# Substitutions in a minibinder against the CHD1 chromo domain

The target was the chromo domain of human chromodomain-helicase-DNA-binding protein 1 (CHD1).

Target sequence: ETIERFMDCRIGRKGATGATTTIYAVEADGDPNAGFEKNKEPGEIQYLIKWKGWSHIHNTWETEETLKQQNVRGMKKLDNYKKKDQETKRWLK

Starting binder sequence: SAYDDPSPAEQVTFLRGLIAMLEDKPPSGAFTARDKRIAIRIAKIELRELEREDIFDQIQRAQ

Here is the predicted structure of the unmutated complex.
Amino acid sequence: ETIERFMDCRIGRKGATGATTTIYAVEADGDPNAGFEKNKEPGEIQYLIKWKGWSHIHNTWETEETLKQQNVRGMKKLDNYKKKDQETKRWLK
Amino acid sequence: SAYDDPSPAEQVTFLRGLIAMLEDKPPSGAFTARDKRIAIRIAKIELRELEREDIFDQIQRAQ
């Protein structure tokens, strides 16, 4: 699979990633991140990915670890996304 | 601009208007409540990404 774009990032419930997190799956089966509160349980950093060749209803939340383990293409875009996100957060403080 | 490329800020404004129109559109046989929820969710994902691009563009212009 090839990353087209990183759409968002969050602190989410550990394991609320992958195929169960698509809009399609969430509409059918519910959101695995529902009710998550980062101040009540530890979370993990997750990225919302638009996949090349798949419409937005197939976007998934993924961890950097999973993306590396699966050897997805387009990982250079993650470094660019992190840089932009860090600069944005520093600007907004 | 002479080539009419919208800025991130202009795109954000447009997309906010689109979301407002989608939220006001009543469900029907051809556009169910589920279709409406999905369409709005997708548009909001795109809006959030565009808002980040707008902020980054502002940062680049300030430098």
């Amino acid at each position: 699979e090839t990353i087209e774009r990183f759409m968002d990032c969050r602190i989410g419930r550990k394991g609320a990633t992958g195929a169960t997190t698509t809009i399609y799956a969430v509409e059918a089966d519910g959101d695995p991140n529902a009710g998550f509160e980062k101040n009540k349980e530890p979370g993990e950093i997750q990225y919302l990915i638009k996949w090349k060749g798949w419409s937005h209803i197939h976007n998934t939340w993924e961890t950097e670890e999973t993306l590396k383990q699966q050897n997805v293409r387009g990982m250079k875009k993650l470094d660019n996304y992190k840089k932009k996100d860090q600069e944005t957060k520093r600007w907004l403080k | 601009s002479a080539y009419d490329d919208p800025s991130p800020a202009e795109q954000v404004t447009f997309l906010r208007g689109l979301i407002a129109m989608l939220e006001d559109k009543p469900p029907s046989g051809a556009f169910t409540a589920r279709d409406k929820r999905i369409a709005i969710r997708i548009a909001k994902i795109e809006l959030r990404e565009l808002e980040r691009e707008d902020i980054f563009d502002q940062i680049q212009r300030a430098q």

All structures and outcomes described here were computed, not measured by experiment.

## Trial 1: A33P+R34L+I42T+F56Y

With A33P+R34L+I42T+F56Y, predicted affinity was lowered relative to the starting design, which remained the running best. Binder Leu34 settled against target Tyr24, Glu27 and Ala28, and Tyr56 added a hydrogen bond to target Glu87. However, the smaller Thr42 only grazed target Ile23 and His56, and binder Ile45 lost target Met7 and Leu48. Pro33 made no steady contact but may have disturbed the second helix, which carried the interface. No single cause was isolated.

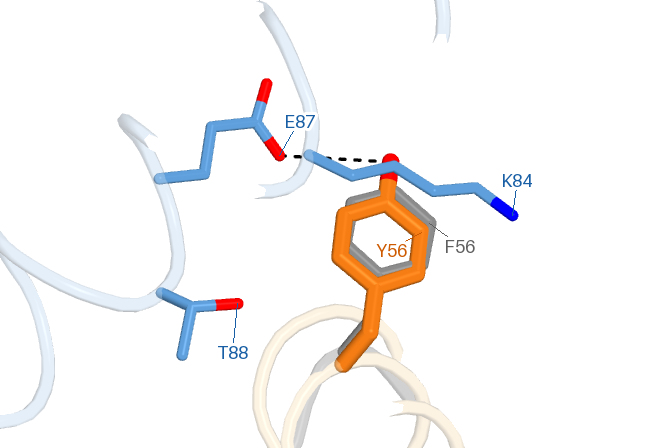
F56Y beside target Lys84, Glu87 and Thr88, with the old side chain in gray, the new one in orange and target residues in blue. Each close-up shows one of several predicted models, with close polar atoms joined by dashes; the text counts only contacts that most of the models share.

## Trial 2: I55L+F56Y

Carrying I55L+F56Y, the binder was predicted to bind more strongly and became the running best. Leu55 lay against target Thr88, as isoleucine had. Tyr56 preserved the ring's contacts with target Lys84 and Glu87 while adding a hydrogen bond to Glu87. The new hydroxyl offered a plausible explanation, although leucine's greater preference for helices may also have contributed.

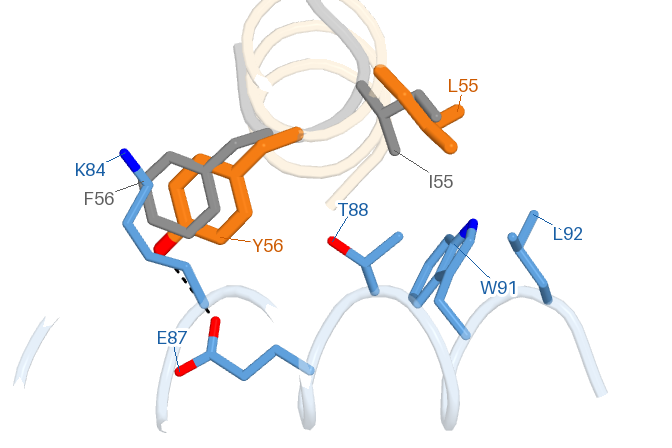
F56Y and I55L with target Lys84, Glu87, Thr88, Trp91 and Leu92.

## Trial 3: E46T+E49Q

For E46T+E49Q, binding was expected to hold, and neither substitution was kept. Binder Glu46 had rested on target His56, which the shorter threonine scarcely reached. Gln49 covered target Arg5 and Met7 just as glutamate had, suggesting that this position did not need a negative charge.

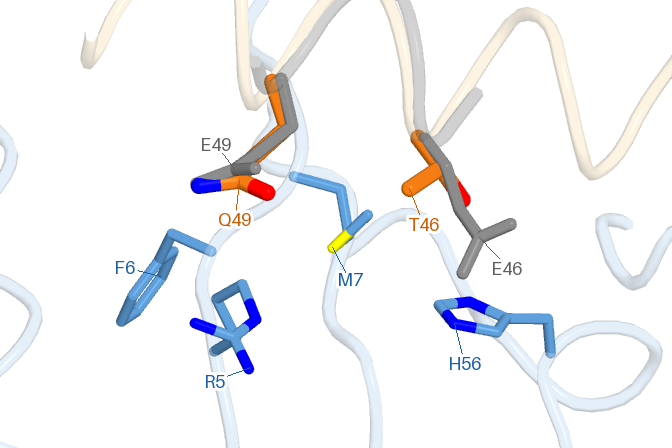
E49Q and E46T with target Arg5, Phe6, Met7 and His56.

## Trial 4: I42T+E49H+R52K+D57E

With I42T+E49H+R52K+D57E, computed affinity was neither raised nor lowered, so the running best stood. Lys52 kept arginine's salt bridge to target Asp8, though not its close packing, and added a salt bridge to target Asp85 and a hydrogen bond to target Tyr81. His49 stayed on target Arg5 and Met7, Thr42 drew back from target Ile23 and His56, and position 57 remained outside the interface. Gains and losses may have cancelled.

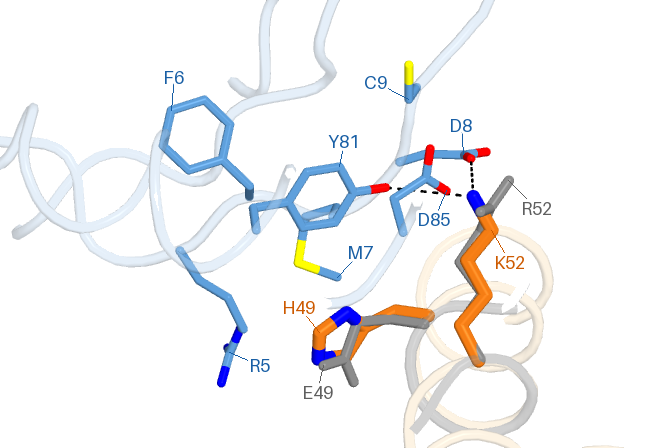
R52K and E49H with target Arg5, Met7, Asp8, Tyr81 and Asp85.

## Trial 5: I42T+E46M+L50A+R52K

Carrying I42T+E46M+L50A+R52K, the design was modelled as a stronger binder, and all four substitutions were carried forward. Met46 replaced glutamate against target His56, where a flexible, nonpolar side chain may have been easier to bury than a charge. Thr42 retained target His56 but gave up Ile23, which binder Ile45 now contacted. Lys52 maintained the salt bridge to target Asp8, and position 50 had no steady partner before or after. Since I42T and R52K had also appeared in the neutral trial 4, E46M or L50A seemed the likelier contributor, but neither was tested alone.

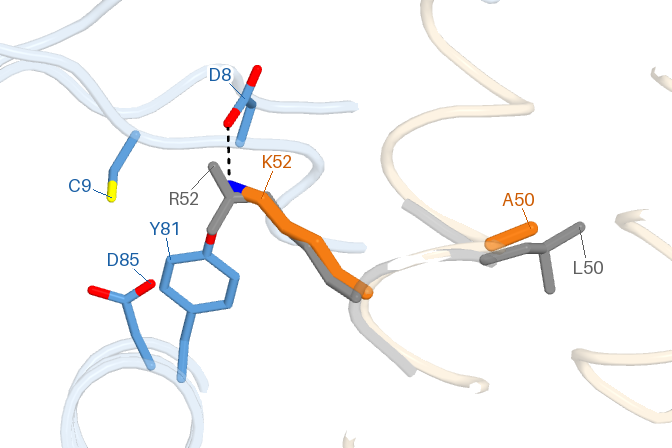
R52K and L50A with target Asp8, Cys9, Tyr81 and Asp85.

## Trial 6: R41I+I45Y+Q60N+Q63K

For R41I+I45Y+Q60N+Q63K, binding was expected to fall sharply, and the variant was set aside. Ile41 still touched target Ile23 but could not reproduce arginine's salt bridge to target Glu27. Tyr45 occupied isoleucine's place against target Ile23 and Leu48, and its bulk may explain why binder Ile38 and Thr42 lost contact with target Ile23 and His56, respectively. Asn60 lost glutamine's hydrogen bond to target Glu87, while Lys63 formed a salt bridge there but left target Trp91. Positions 41 and 45 were plausible, though unseparated, sources of the decline.

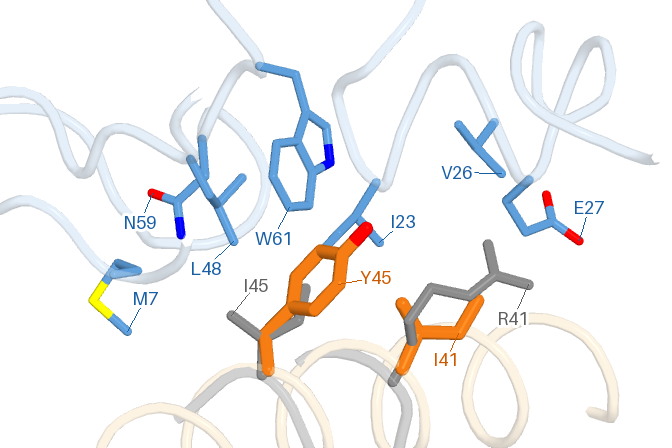
I45Y and R41I with target Met7, Ile23, Val26, Glu27 and Leu48.

## Trial 7: S1N+D35E+E49H+K52R

With S1N+D35E+E49H+K52R, predicted affinity was about that of the running best, which was retained. Arg52 supplemented the salt bridge to target Asp8 with closer packing and a hydrogen bond to the backbone of target Met7. His49 stayed against target Arg5 and Met7 but forfeited glutamate's salt bridge to Arg5. Binder positions 1 and 35 did not engage the target. The exchanged polar contacts apparently either balanced or mattered little.

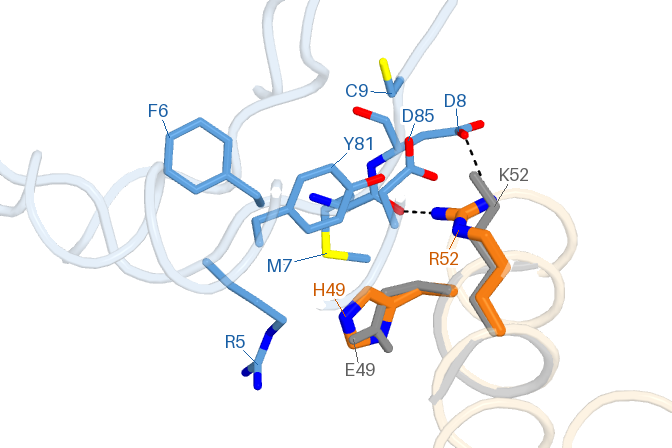
E49H and K52R with target Arg5, Met7, Asp8, Tyr81 and Asp85.

## Trial 8: K52R+L55I+D57E+A62L

Carrying K52R+L55I+D57E+A62L, the binder was predicted to be no different from the running best and was not adopted. Arg52 reached target Asp85 and Tyr81 as well as Asp8, whereas Ile55 only brushed target Thr88, on which leucine had rested. Leu62 met target Trp91 as alanine had, and Glu57 found no partner. Extra polar contacts at position 52 again came without a net gain.

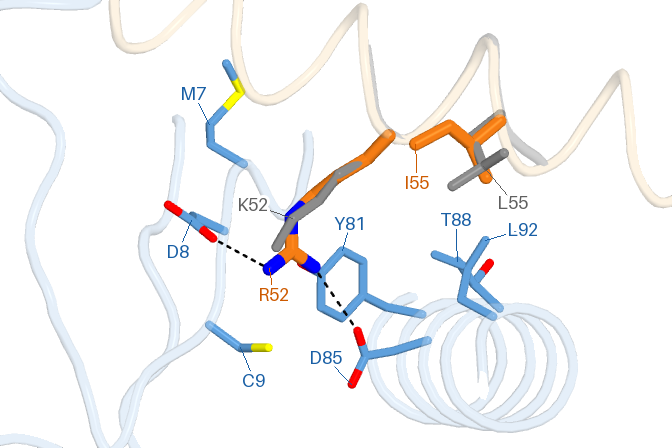
K52R and L55I with target Asp8, Tyr81, Asp85, Thr88 and Leu92.

## Trial 9: P6M+R34L+E49H+Q60K

For P6M+R34L+E49H+Q60K, binding was expected to rise, and this variant became the running best. Leu34 lay against target Glu27, which arginine had only skimmed. Nearby, binder Ile38 gained target Tyr24, and Thr42 shifted from target His56 to Ile23. Lys60 replaced a hydrogen bond to target Glu87 with a salt bridge, His49 gave up the salt bridge to target Arg5, and Met6 made no steady contact. Closer packing around position 34 and charge pairing at position 60 may both have helped, although R34L had also been part of the decline in trial 1.

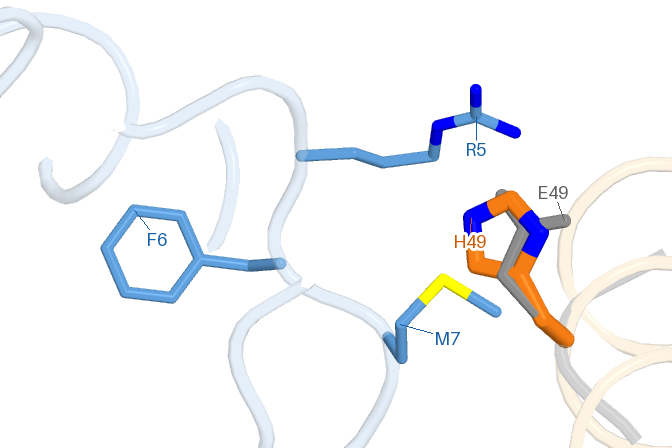
E49H with target Arg5, Phe6 and Met7.

## Trial 10: T42I+R48K+Y56Q+I59Y

With T42I+R48K+Y56Q+I59Y, modelled affinity was probably lowered, and the running best was unchanged. Ile42 added contacts with target His56 and Ile57, and Lys48 preserved the salt bridge to target Asp8, although binder Lys52 lost its own. Gln56 still met target Lys84, but without an aromatic ring. Tyr59 kept target Trp91 while trading Thr88 for Glu87. A poorer fit along this target helix may have outweighed the added contacts at position 42.

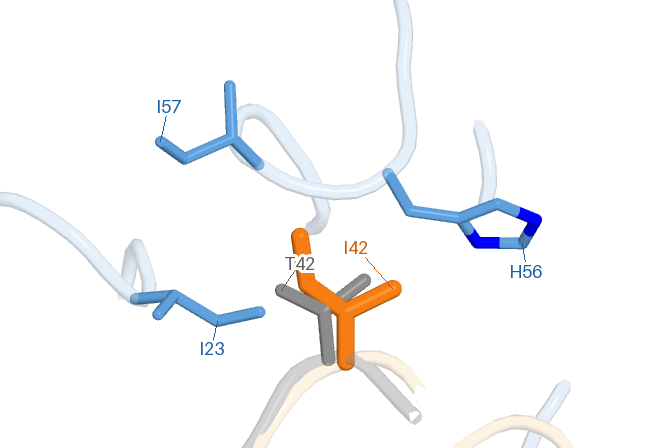
T42I with target Ile23, His56 and Ile57.

## Trial 11: K52P+Y56E

Carrying K52P+Y56E, the design was predicted to be a far weaker binder and was dropped. Lys52 had paired with target Asp8 and Tyr56 had lain against target Lys84, but the variant could not be placed reliably, so its contacts were unknown. Proline lacks a backbone amide hydrogen and may have broken the binding helix. Glu56 also removed a ring and may have been repelled by target Glu87.

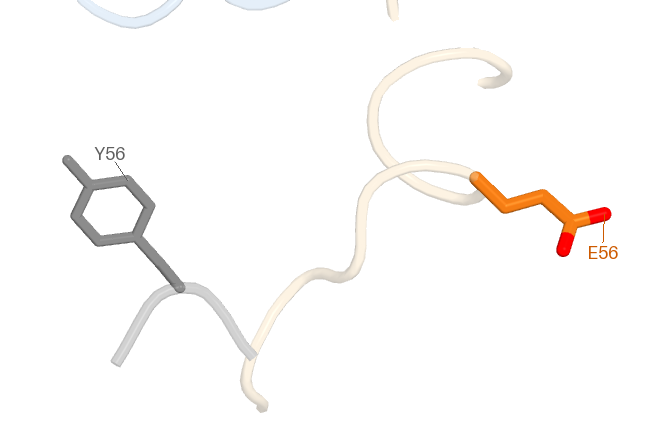
Y56E, with the old binder laid onto the new pose and no target residue near enough to be drawn.

## Trial 12: G17A+A33K+K52S+K60Q

For G17A+A33K+K52S+K60Q, computed binding held, leaving the running best in place. Ser52 lost the salt bridge to target Asp8 and made no steady contact, while Gln60 returned to a hydrogen bond with target Glu87. Binder positions 17 and 33 stayed clear of the target. Neither lysine's salt bridge therefore seemed essential, and the loss of Lys52's charge alone was unlikely to explain trial 11.

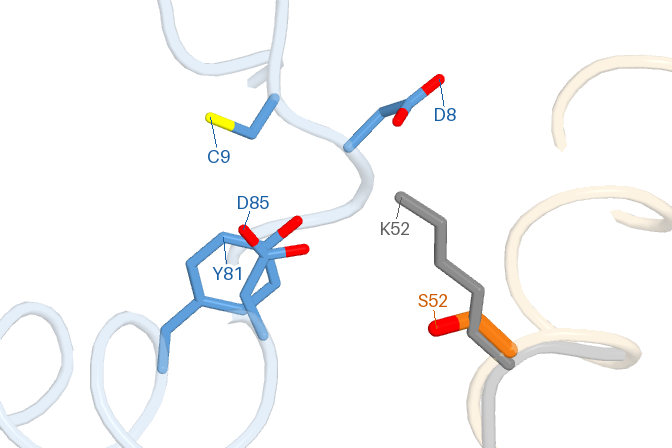
K52S with target Asp8, Cys9, Tyr81 and Asp85.

## Trial 13: G17E+D54N+R61K+A62N

With G17E+D54N+R61K+A62N, predicted affinity was neither raised nor lowered, and nothing was carried forward. Only position 62 engaged the target, and asparagine there made more tenuous contact with target Trp91 than alanine had. Elsewhere, binder Lys52 gained target Tyr81 and Asp85, while Ile38 and Ile59 lost target Ile23 and Thr88, respectively. The substituted positions appeared tolerant of these polar side chains.

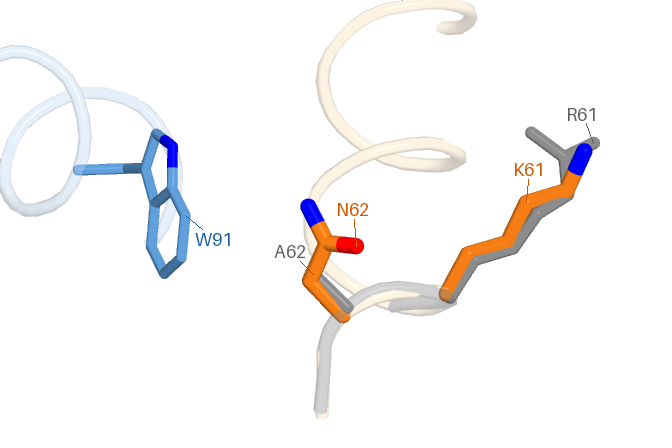
A62N and R61K with target Trp91.

## Trial 14: G17E+L34R+K60Q+A62N

Carrying G17E+L34R+K60Q+A62N, the binder was expected to match the running best and did not replace it. Arg34 leaned on target Tyr24 instead of Glu27, and Gln60 hardly reached target Glu87. Asn62 sat against target Trp91, and Glu17 had no steady partner. The packing that binder Ile38 and Thr42 had gained in trial 9 disappeared, while Tyr56 and Ile59 picked up target Thr88 and Glu87, respectively. Because reverting positions 34 and 60 had no clear cost here, their contacts did not fully explain the gain in trial 9.

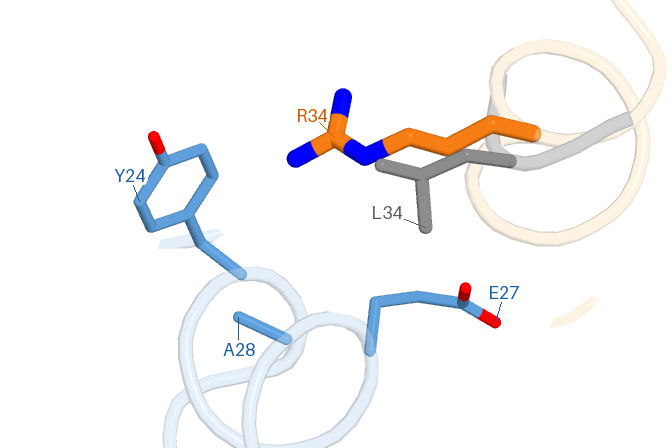
L34R with target Tyr24, Glu27 and Ala28.

## P6M+R34L+I42T+E46M+E49H+L50A+R52K+I55L+F56Y+Q60K

The overall best design combined the substitutions of trials 2, 5 and 9. It was predicted to bind far better than the start, and its interface was modelled with confidence.

Final binder sequence: SAYDDMSPAEQVTFLRGLIAMLEDKPPSGAFTALDKRIAIRTAKIMLRHAEKEDLYDQIKRAQ

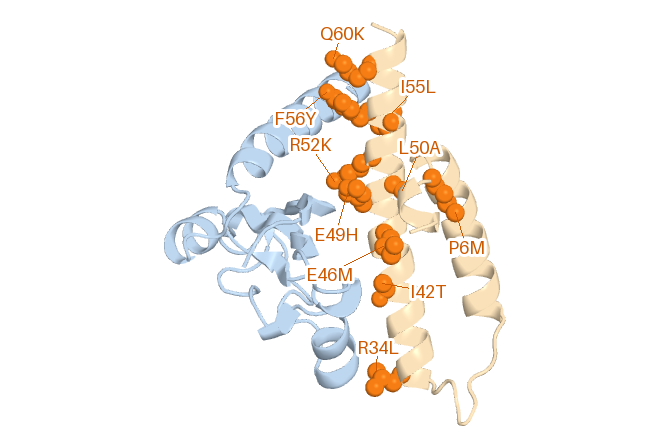
The whole final complex, with the target in pale blue, the binder in pale orange and side chains differing from the start as orange spheres.

## What the predictions favored

The predictions favored a continuous binder helix presenting nonpolar side chains flanked by complementary charges. Binder Ile38 and Ile45 covered target Ile23, with Ile45 also reaching target Leu48, while Arg37 and Arg41 paired with target Glu27. In the middle, Met46 lay on target His56, Arg48 paired with target Asp8, and Glu53 with target Lys84. Further along, the preferred combination was aliphatic Leu55 and Ile59 against the target surface of Thr88, Trp91 and Leu92, with aromatic Tyr56 on target Lys84.

Other binder positions appeared more permissive: 49 accepted glutamate, glutamine or histidine, 52 accepted arginine, lysine or serine, and 60 accepted lysine or glutamine. The predictions argued against proline in the binding helix, against removing Arg41's charge while enlarging Ile45, and, less firmly, against replacing Tyr56's ring or enlarging Ile59. Because every trial combined substitutions, these preferences for individual positions remained inferences.